# Tuning a minibinder against a TonB C-terminal domain

The target is a TonB C-terminal domain-containing protein from a Gemmatimonadales bacterium.

Target sequence: MGPGSGRGAGEGGAIRPPELRDLAFPFDNPPKELRGASLDVTFWVRMDGRVERYRVQPQITDRGYARKFDEVIRAFRFTPARAPDGSRIAGTTTVTFTLPGKRSS

Starting minibinder: LSFYERLRKEFEKYAGLLSPKVRRRFEREFRRYGRKYLEAKERVRRAGRPSEALEEEYRRARNEFVQMFFNFLFDVQAARESQ

Structure prediction before any mutation:
């Protein structure tokens, strides 16, 4: 708790979510149905900043692309979430990716 | 290294794969969104007890900076695949 904080209750106080720190270099060309799509990726981030698991919405149904996407996403690193007392904890955060659109008209 | 500096390093590593026009556009965007992110981050830090609105402004600025950087990386990937 910093000066001026009204935090004293345990009702979801000043938990600071994980923040993206490092990203792996990028995704291959998306399949046709995902070109230009926005993907919401929710990360469950460990106390050490590594990705424990994630969820993608909408789902990636192309199995080849899903596998490549998985490799990229798991290489991401985050700052850990912080409890109100500043200690490192596991946490979640959501990042939106907009995939590239059609390359030719 | 800070988040800004890590992304700057990655930007400089790959920007040469883009045409000069595209590279210059992303340089402008990197500076614009990066500055907005840094300013929002500093406002949260200085507040000590930032409001919900200030936290949301920070999160929005950070997400926009990240999205700009992903757009850059997608263009770099496309350029690499065209080689």
């Amino acid at each position: 708790m910093g000066p001026g904080s009204g935090r004293g209750a345990g009702e979801g106080g000043a938990i600071r979510p994980p923040e993206l720190r490092d990203l792996a270099f990028p995704f291959d060309n998306p399949p046709k149905e995902l070109r230009g799509a926005s993907l919401d990726v929710t990360f469950w981030v460990r106390m050490d900043g590594r990705v424990e698991r994630y969820r993608v919405q909408p789902q990636i149904t192309d199995r080849g692309y899903a596998r490549k996407f998985d490799e990229v996403i798991r290489a991401f690193r985050f700052t850990p979430a912080r409890a109100p007392d500043g200690s490192r904890i596991a946490g979640t955060t959501t990042v939106t990716f907009t995939l590239p659109g059609k390359r030719s008209s | 290294l800070s988040f800004y500096e890590r992304l700057r390093k990655e930007f400089e590593k790959y920007a040469g794969l883009l045409s000069p026009k595209v590279r210059r556009r992303f340089e402008r965007e990197f500076r614009r969104y990066g500055r907005k992110y840094l300013e929002a981050k500093e406002r949260v830090r200085r507040a000590g007890r930032p409001s919900e609105a200030l936290e949301e402004e920070y999160r929005r600025a950070r997400n926009e900076f990240v999205q700009m950087f992903f757009n850059f990386l997608f263009d770099v990937q496309a350029a690499r695949e065209s080689q």

Every structure and binding outcome here is a computer prediction, and none comes from an experiment.

## 1. F3L

The first candidate, F3L, is predicted to strengthen binding, and it becomes the working design. Position 3 sits in the binder's first helix, where leucine rests against target L20 and R21, just as phenylalanine did.

The binder shifts, however. Its R62 leaves target E19 and forms a hydrogen bond to the backbone of target T94, while binder R6 stops packing against target R21 and binder E81 loses its hydrogen bond to target N29. The smaller leucine may let the binder settle into a better position.

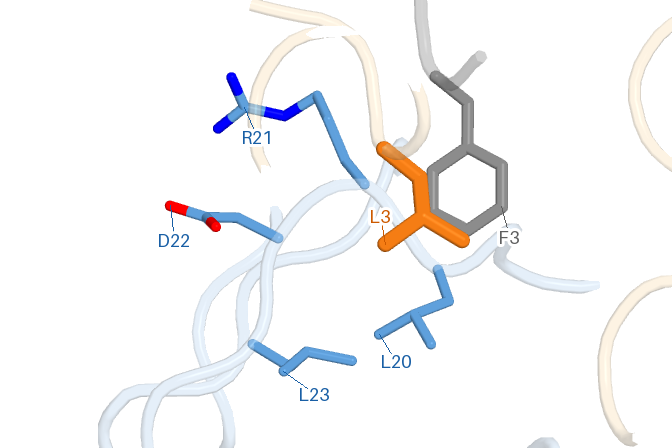
F3L near target L20, R21, D22 and L23, with the old side chain in gray, the new one in orange and target residues in blue. Here and below, any dashes link polar atoms that lie close in one sampled model; only those that persist from model to model count as bonds in the text.

## 2. E52T

E52T is predicted to weaken binding, so E52 stays. Neither side chain makes a lasting contact with the target from this spot in the binder's third helix, and the interface offers no explanation. Threonine is less comfortable in helices than glutamate, so the cost could lie within the binder itself.

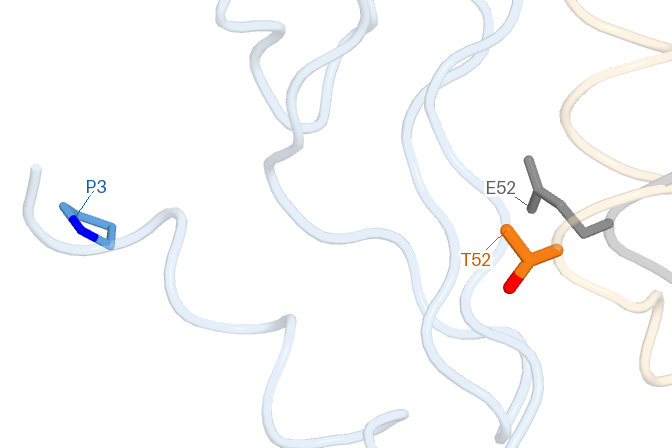
E52T, shown with target P3.

## 3. N63Q

With N63Q, predicted binding weakens sharply, and the change is dropped. Both amides, on the third helix, only graze target V95 and T96.

The pose moves, though. Binder R62 loses its hydrogen bond to the target's T94 backbone and returns to E19, while binder R6 and V66 pack against target R21 and L20, respectively. Glutamine's extra methylene may disturb how the helix lies along the target's strand.

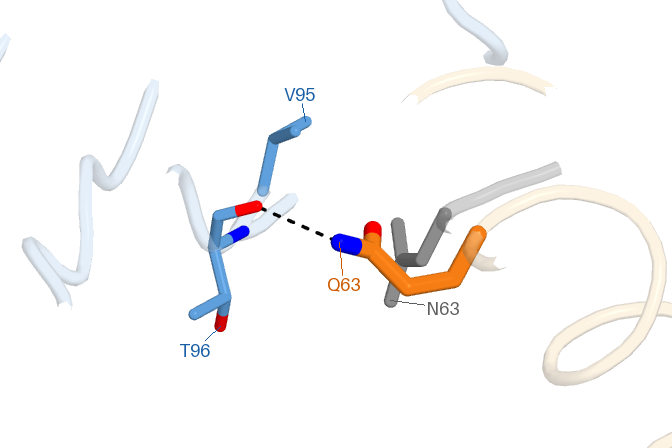
N63Q beside target V95 and T96.

## 4. V66I

V66I is predicted to weaken binding and is not kept. Valine in the third helix packs against target L23, whereas isoleucine leans on target L20 instead. The binder shifts, and its L3 loses contact with target R21. Even one added carbon seems enough to disturb the fit at this hydrophobic patch.

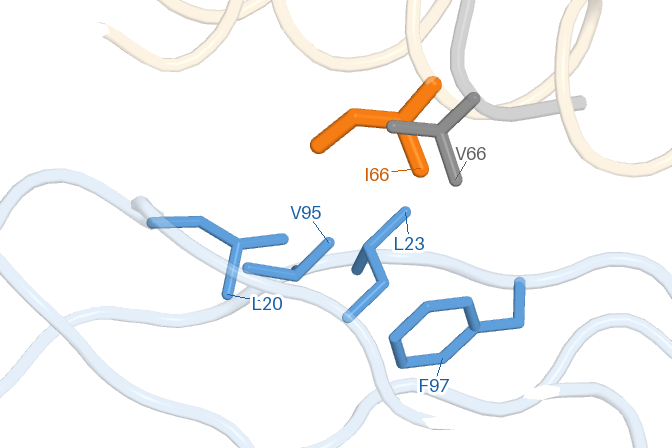
V66I among target L20, L23, V95 and F97.

## 5. R6N

R6N is predicted to strengthen binding by a wide margin, and it joins F3L in the working design. Arginine in the first helix lay against target D22 and formed a salt bridge with it. Asparagine keeps the packing, gives up the salt bridge and makes a hydrogen bond to the backbone of target R21. Elsewhere, binder L73 gains contact with target P26.

A salt bridge on a long, flexible side chain is often worth less than it looks. A short amide holding the target's backbone probably fixes the helix more precisely, and it also removes a positive charge from the neighborhood of target R21.

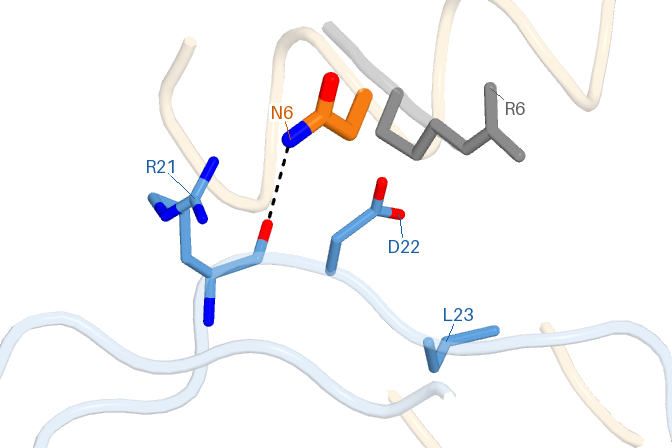
R6N next to target R21, D22 and L23.

## 6. V66A

Predicted binding weakens with V66A, so valine remains. In the current working design, V66 lightly touches target L20 and L23, and alanine keeps only a faint contact with L23. Since isoleucine also fared worse, this position appears to want an intermediate size: enough to reach the leucines without crowding them.

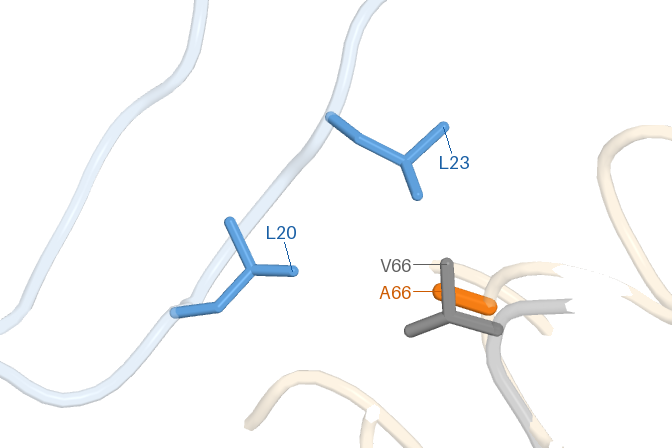
V66A opposite target L20 and L23.

## 7. N6H

N6H is predicted to weaken binding severely and is discarded. Asparagine bonded to the backbone of target R21 and packed against D22, but the histidine variant has no reliably placed complex from which to read contacts. Histidine can form hydrogen bonds too, yet its bulkier ring may be unable to match the small amide's geometry.

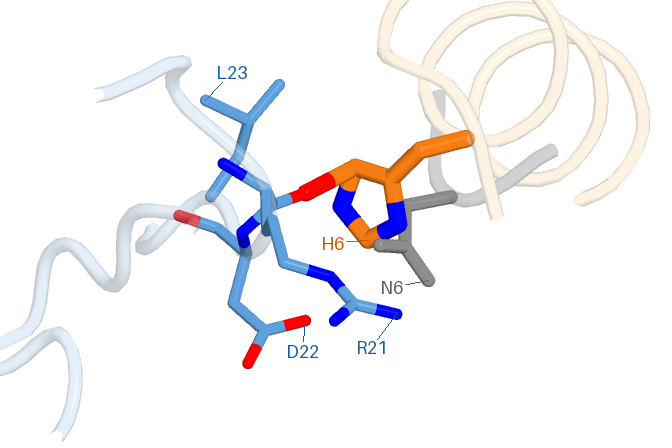
N6H with target R21, D22 and L23.

## 8. L1H

L1H leaves predicted binding about where it was, and the working design keeps leucine. At the binder's N-terminal tip, either residue merely brushes target R21, so there is probably little to gain or lose.

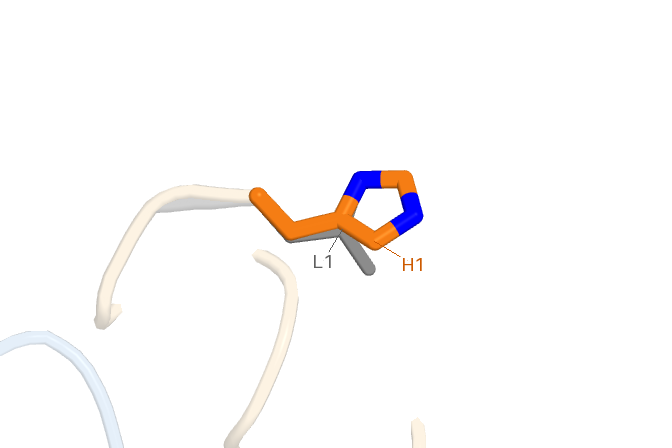
L1H, with no target residue near enough to draw.

## 9. F70I

The candidate F70I is predicted to strengthen binding, and the working design now carries F3L/R6N/F70I. Phenylalanine in the third helix packed against target L23, P26 and F97. Isoleucine holds on to F97 and trades the other partners for F25. Binder L73 and F74 also lose contact with target P26.

The gain therefore does not appear to come from broader contact. A compact aliphatic side chain may simply sit more comfortably against the target's F25 and F97 rings than another aromatic does.

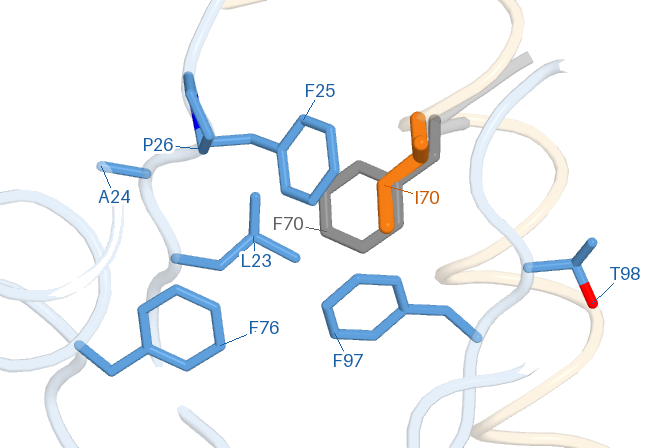
F70I and nearby target residues, including L23, F25, P26 and F97.

## 10. L3V

For L3V, the prediction is much weaker binding, and leucine stays. In the working design, L3 packs against target L20 and R21, and its backbone forms a hydrogen bond with the backbone of R21. Valine retains only the packing against R21.

Binder N63, which by now packs on target T96 and bonds to its backbone, loses both interactions. New contacts appear, from binder Y58 to target E19 and from binder V66 to target L20, but binder E81 also comes close to the like-charged target D28. Valine is shorter and branches right beside the backbone, which may spoil both its reach and the main-chain pairing.

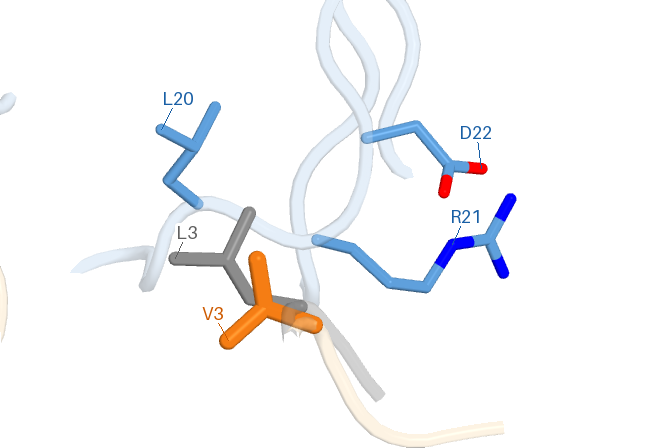
L3V alongside target L20, R21 and D22.

## 11. L1S

L1S makes no real difference to predicted binding and is not carried forward. Serine skims target R21, as leucine does. With a hydrophobic residue, a polar ring and a small hydroxyl side chain all performing alike, the binder's first position looks unimportant to the interface.

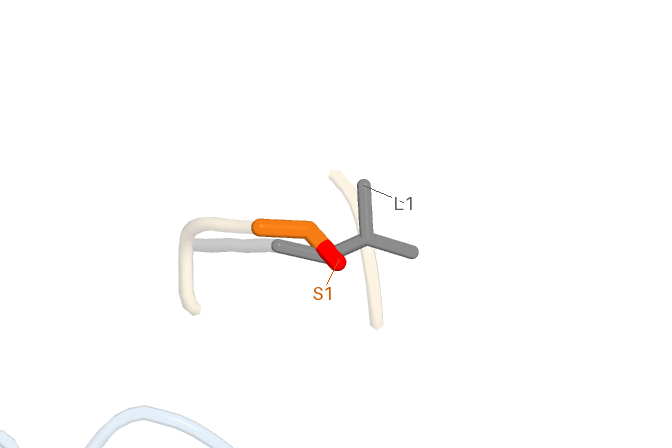
L1S, where no target residue lies close enough to be shown.

## 12. P50V

P50V is predicted to weaken binding substantially, so proline is retained. It lies in the loop before the binder's third helix and makes only glancing contact with target R16, while valine has no persistent target contact.

So small a loss hardly explains the result. Proline restricts the backbone, and it may hold this loop in a shape that helps position neighboring binder residues.

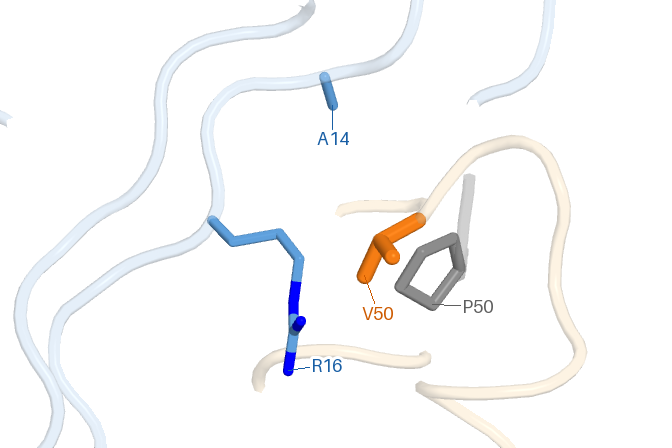
P50V near target A14 and R16.

## 13. Q67E

Predicted binding is far weaker with Q67E, and the change is set aside. Glutamine in the third helix packs against target F97 and T98 and makes a hydrogen bond to the T98 backbone. With glutamate, the model finds no dependable binding position.

The side chains are nearly the same shape, which points to chemistry. Glutamate cannot normally donate a hydrogen bond, and it would bring a negative charge up against the target's backbone and a hydrophobic ring.

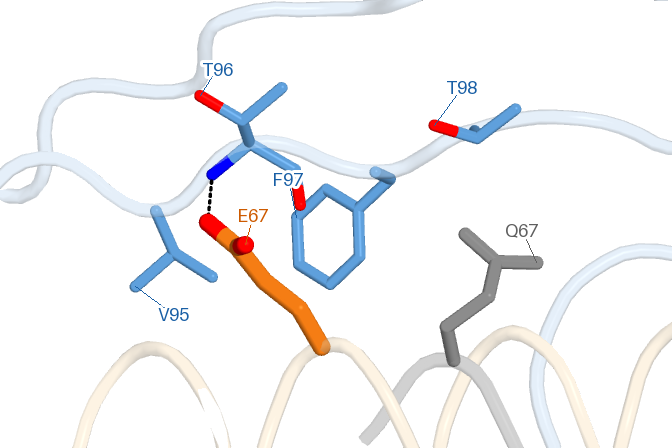
Q67E along target V95, T96, F97 and T98.

## 14. Q67Y

Q67Y is predicted to weaken binding greatly, leaving glutamine in place. Here too the complex is uncertain, so tyrosine's contacts cannot be described. Its large ring is unlikely to reproduce glutamine's bond to the target's T98 backbone. Taken together, the substitutions suggest that this position needs both glutamine's slim shape and its neutral amide.

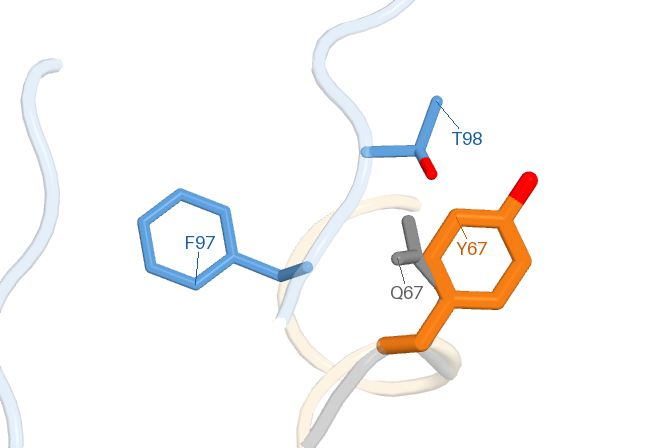
Q67Y laid onto the earlier design's pose, with target F97 and T98.

## 15. L3I

L3I brings a steep drop in predicted binding and is not adopted. Isoleucine packs against target L20 and R21, as leucine does, but the backbone hydrogen bond to R21 disappears. Binder N63 also loses its bond to the target's T96 backbone, although binder F74 gains contact with target L99.

Because leucine and isoleucine are isomers, shape is the likely cause. Isoleucine and valine both branch at the beta carbon, and both variants lose the same backbone hydrogen bonds.

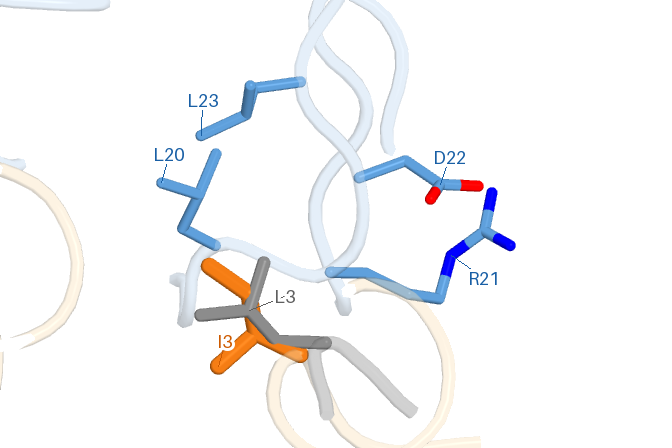
L3I facing target L20, R21, D22 and L23.

## 16. R62M

R62M is predicted to weaken binding considerably, so arginine stays. From the third helix, R62 packs against target L20 and bonds to the backbone of target T94. Methionine does neither and only brushes target P3.

The binder shifts, and its N63 lets go of target T96. New contacts from binder Y58 to target E19 and binder V66 to target L20 do not make up the difference. Methionine can mimic arginine's hydrophobic stem but lacks its hydrogen-bonding tip, which probably helps align the helix with the strand.

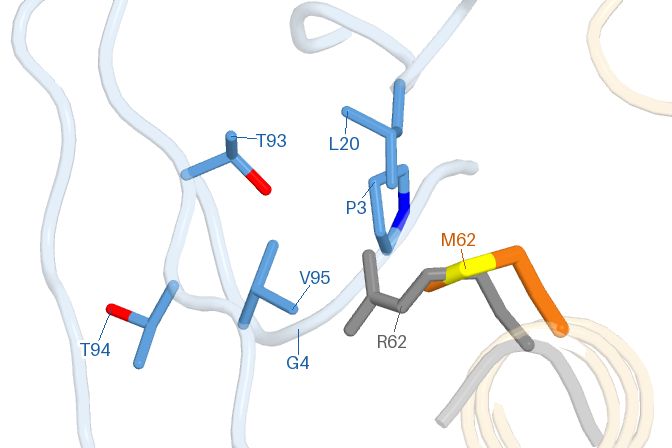
R62M with surrounding target residues, including P3, L20 and T94.

## 17. S2T

Predicted binding is essentially unchanged by S2T, and the working design keeps serine. Both residues make only marginal contact with target R21 from the binder's N-terminal loop. Threonine preserves the hydroxyl, and its extra methyl seems to find nothing useful to do.

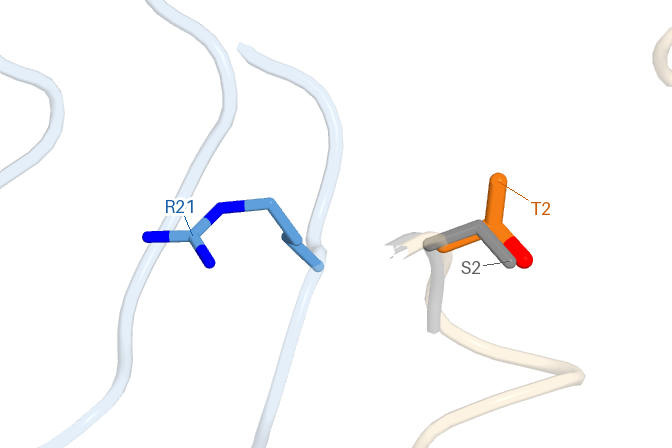
S2T beside target R21.

## 18. L3Y

With L3Y, the model predicts far weaker binding, and leucine is kept. Leucine packs against target L20 and R21 and pairs with the R21 backbone, whereas the tyrosine variant cannot be placed with confidence. Phenylalanine was accommodated in the starting design but fared worse than leucine, so an aromatic ring may already be too bulky, and the added hydroxyl may worsen the fit.

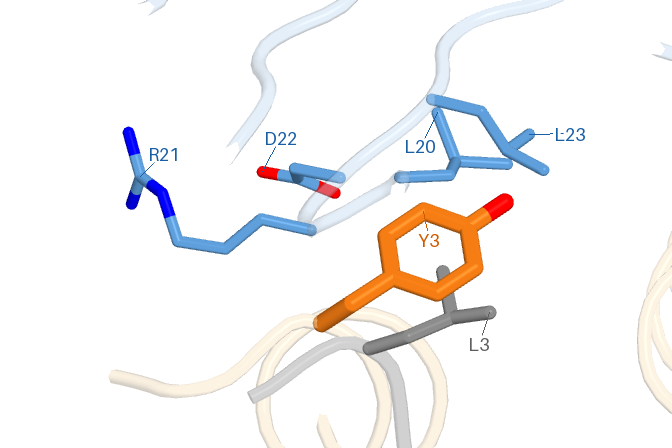
L3Y laid onto the earlier design's pose, with target L20, R21, D22 and L23.

## The final design

The best design overall is F3L/R6N/F70I. It is predicted to bind much more strongly than the starting minibinder, with a confidently modelled interface.

Final sequence: LSLYENLRKEFEKYAGLLSPKVRRRFEREFRRYGRKYLEAKERVRRAGRPSEALEEEYRRARNEFVQMFINFLFDVQAARESQ

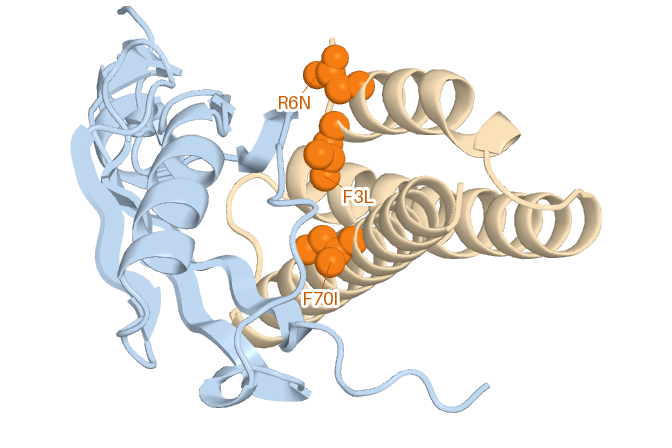
The whole final complex, with the target in pale blue, the binder in pale orange and side chains that differ from the start as orange spheres.

## What this target wants from a binder

The predictions favor hydrogen bonds to the target's strand backbones. Binder L3 and N6 hold target R21, while binder R62, N63 and Q67 hold target T94, T96 and T98, respectively. The preferred side chains are specific: short amides at 6 and 63, arginine at 62 and glutamine at 67.

For hydrophobic packing, the predictions favor moderately sized aliphatic residues: leucine at 3 against target L20 and R21, valine at 66 against target L23, and isoleucine at 70 against target F25 and F97. Binder L7, F69, L73 and F74 extend this surface. Binder R49 and Q77 add bonds to the target's backbone, and binder E55 forms a salt bridge with target R16, though none of these supporting positions was varied.

Binder positions 1 and 2 look tolerant, while P50 and E52 are best retained despite their scant contact. The predictions argue against beta-branched or aromatic residues at 3, histidine or arginine at 6, methionine at 62, a longer amide at 63, resizing V66, and an acid or a bulky ring at 67.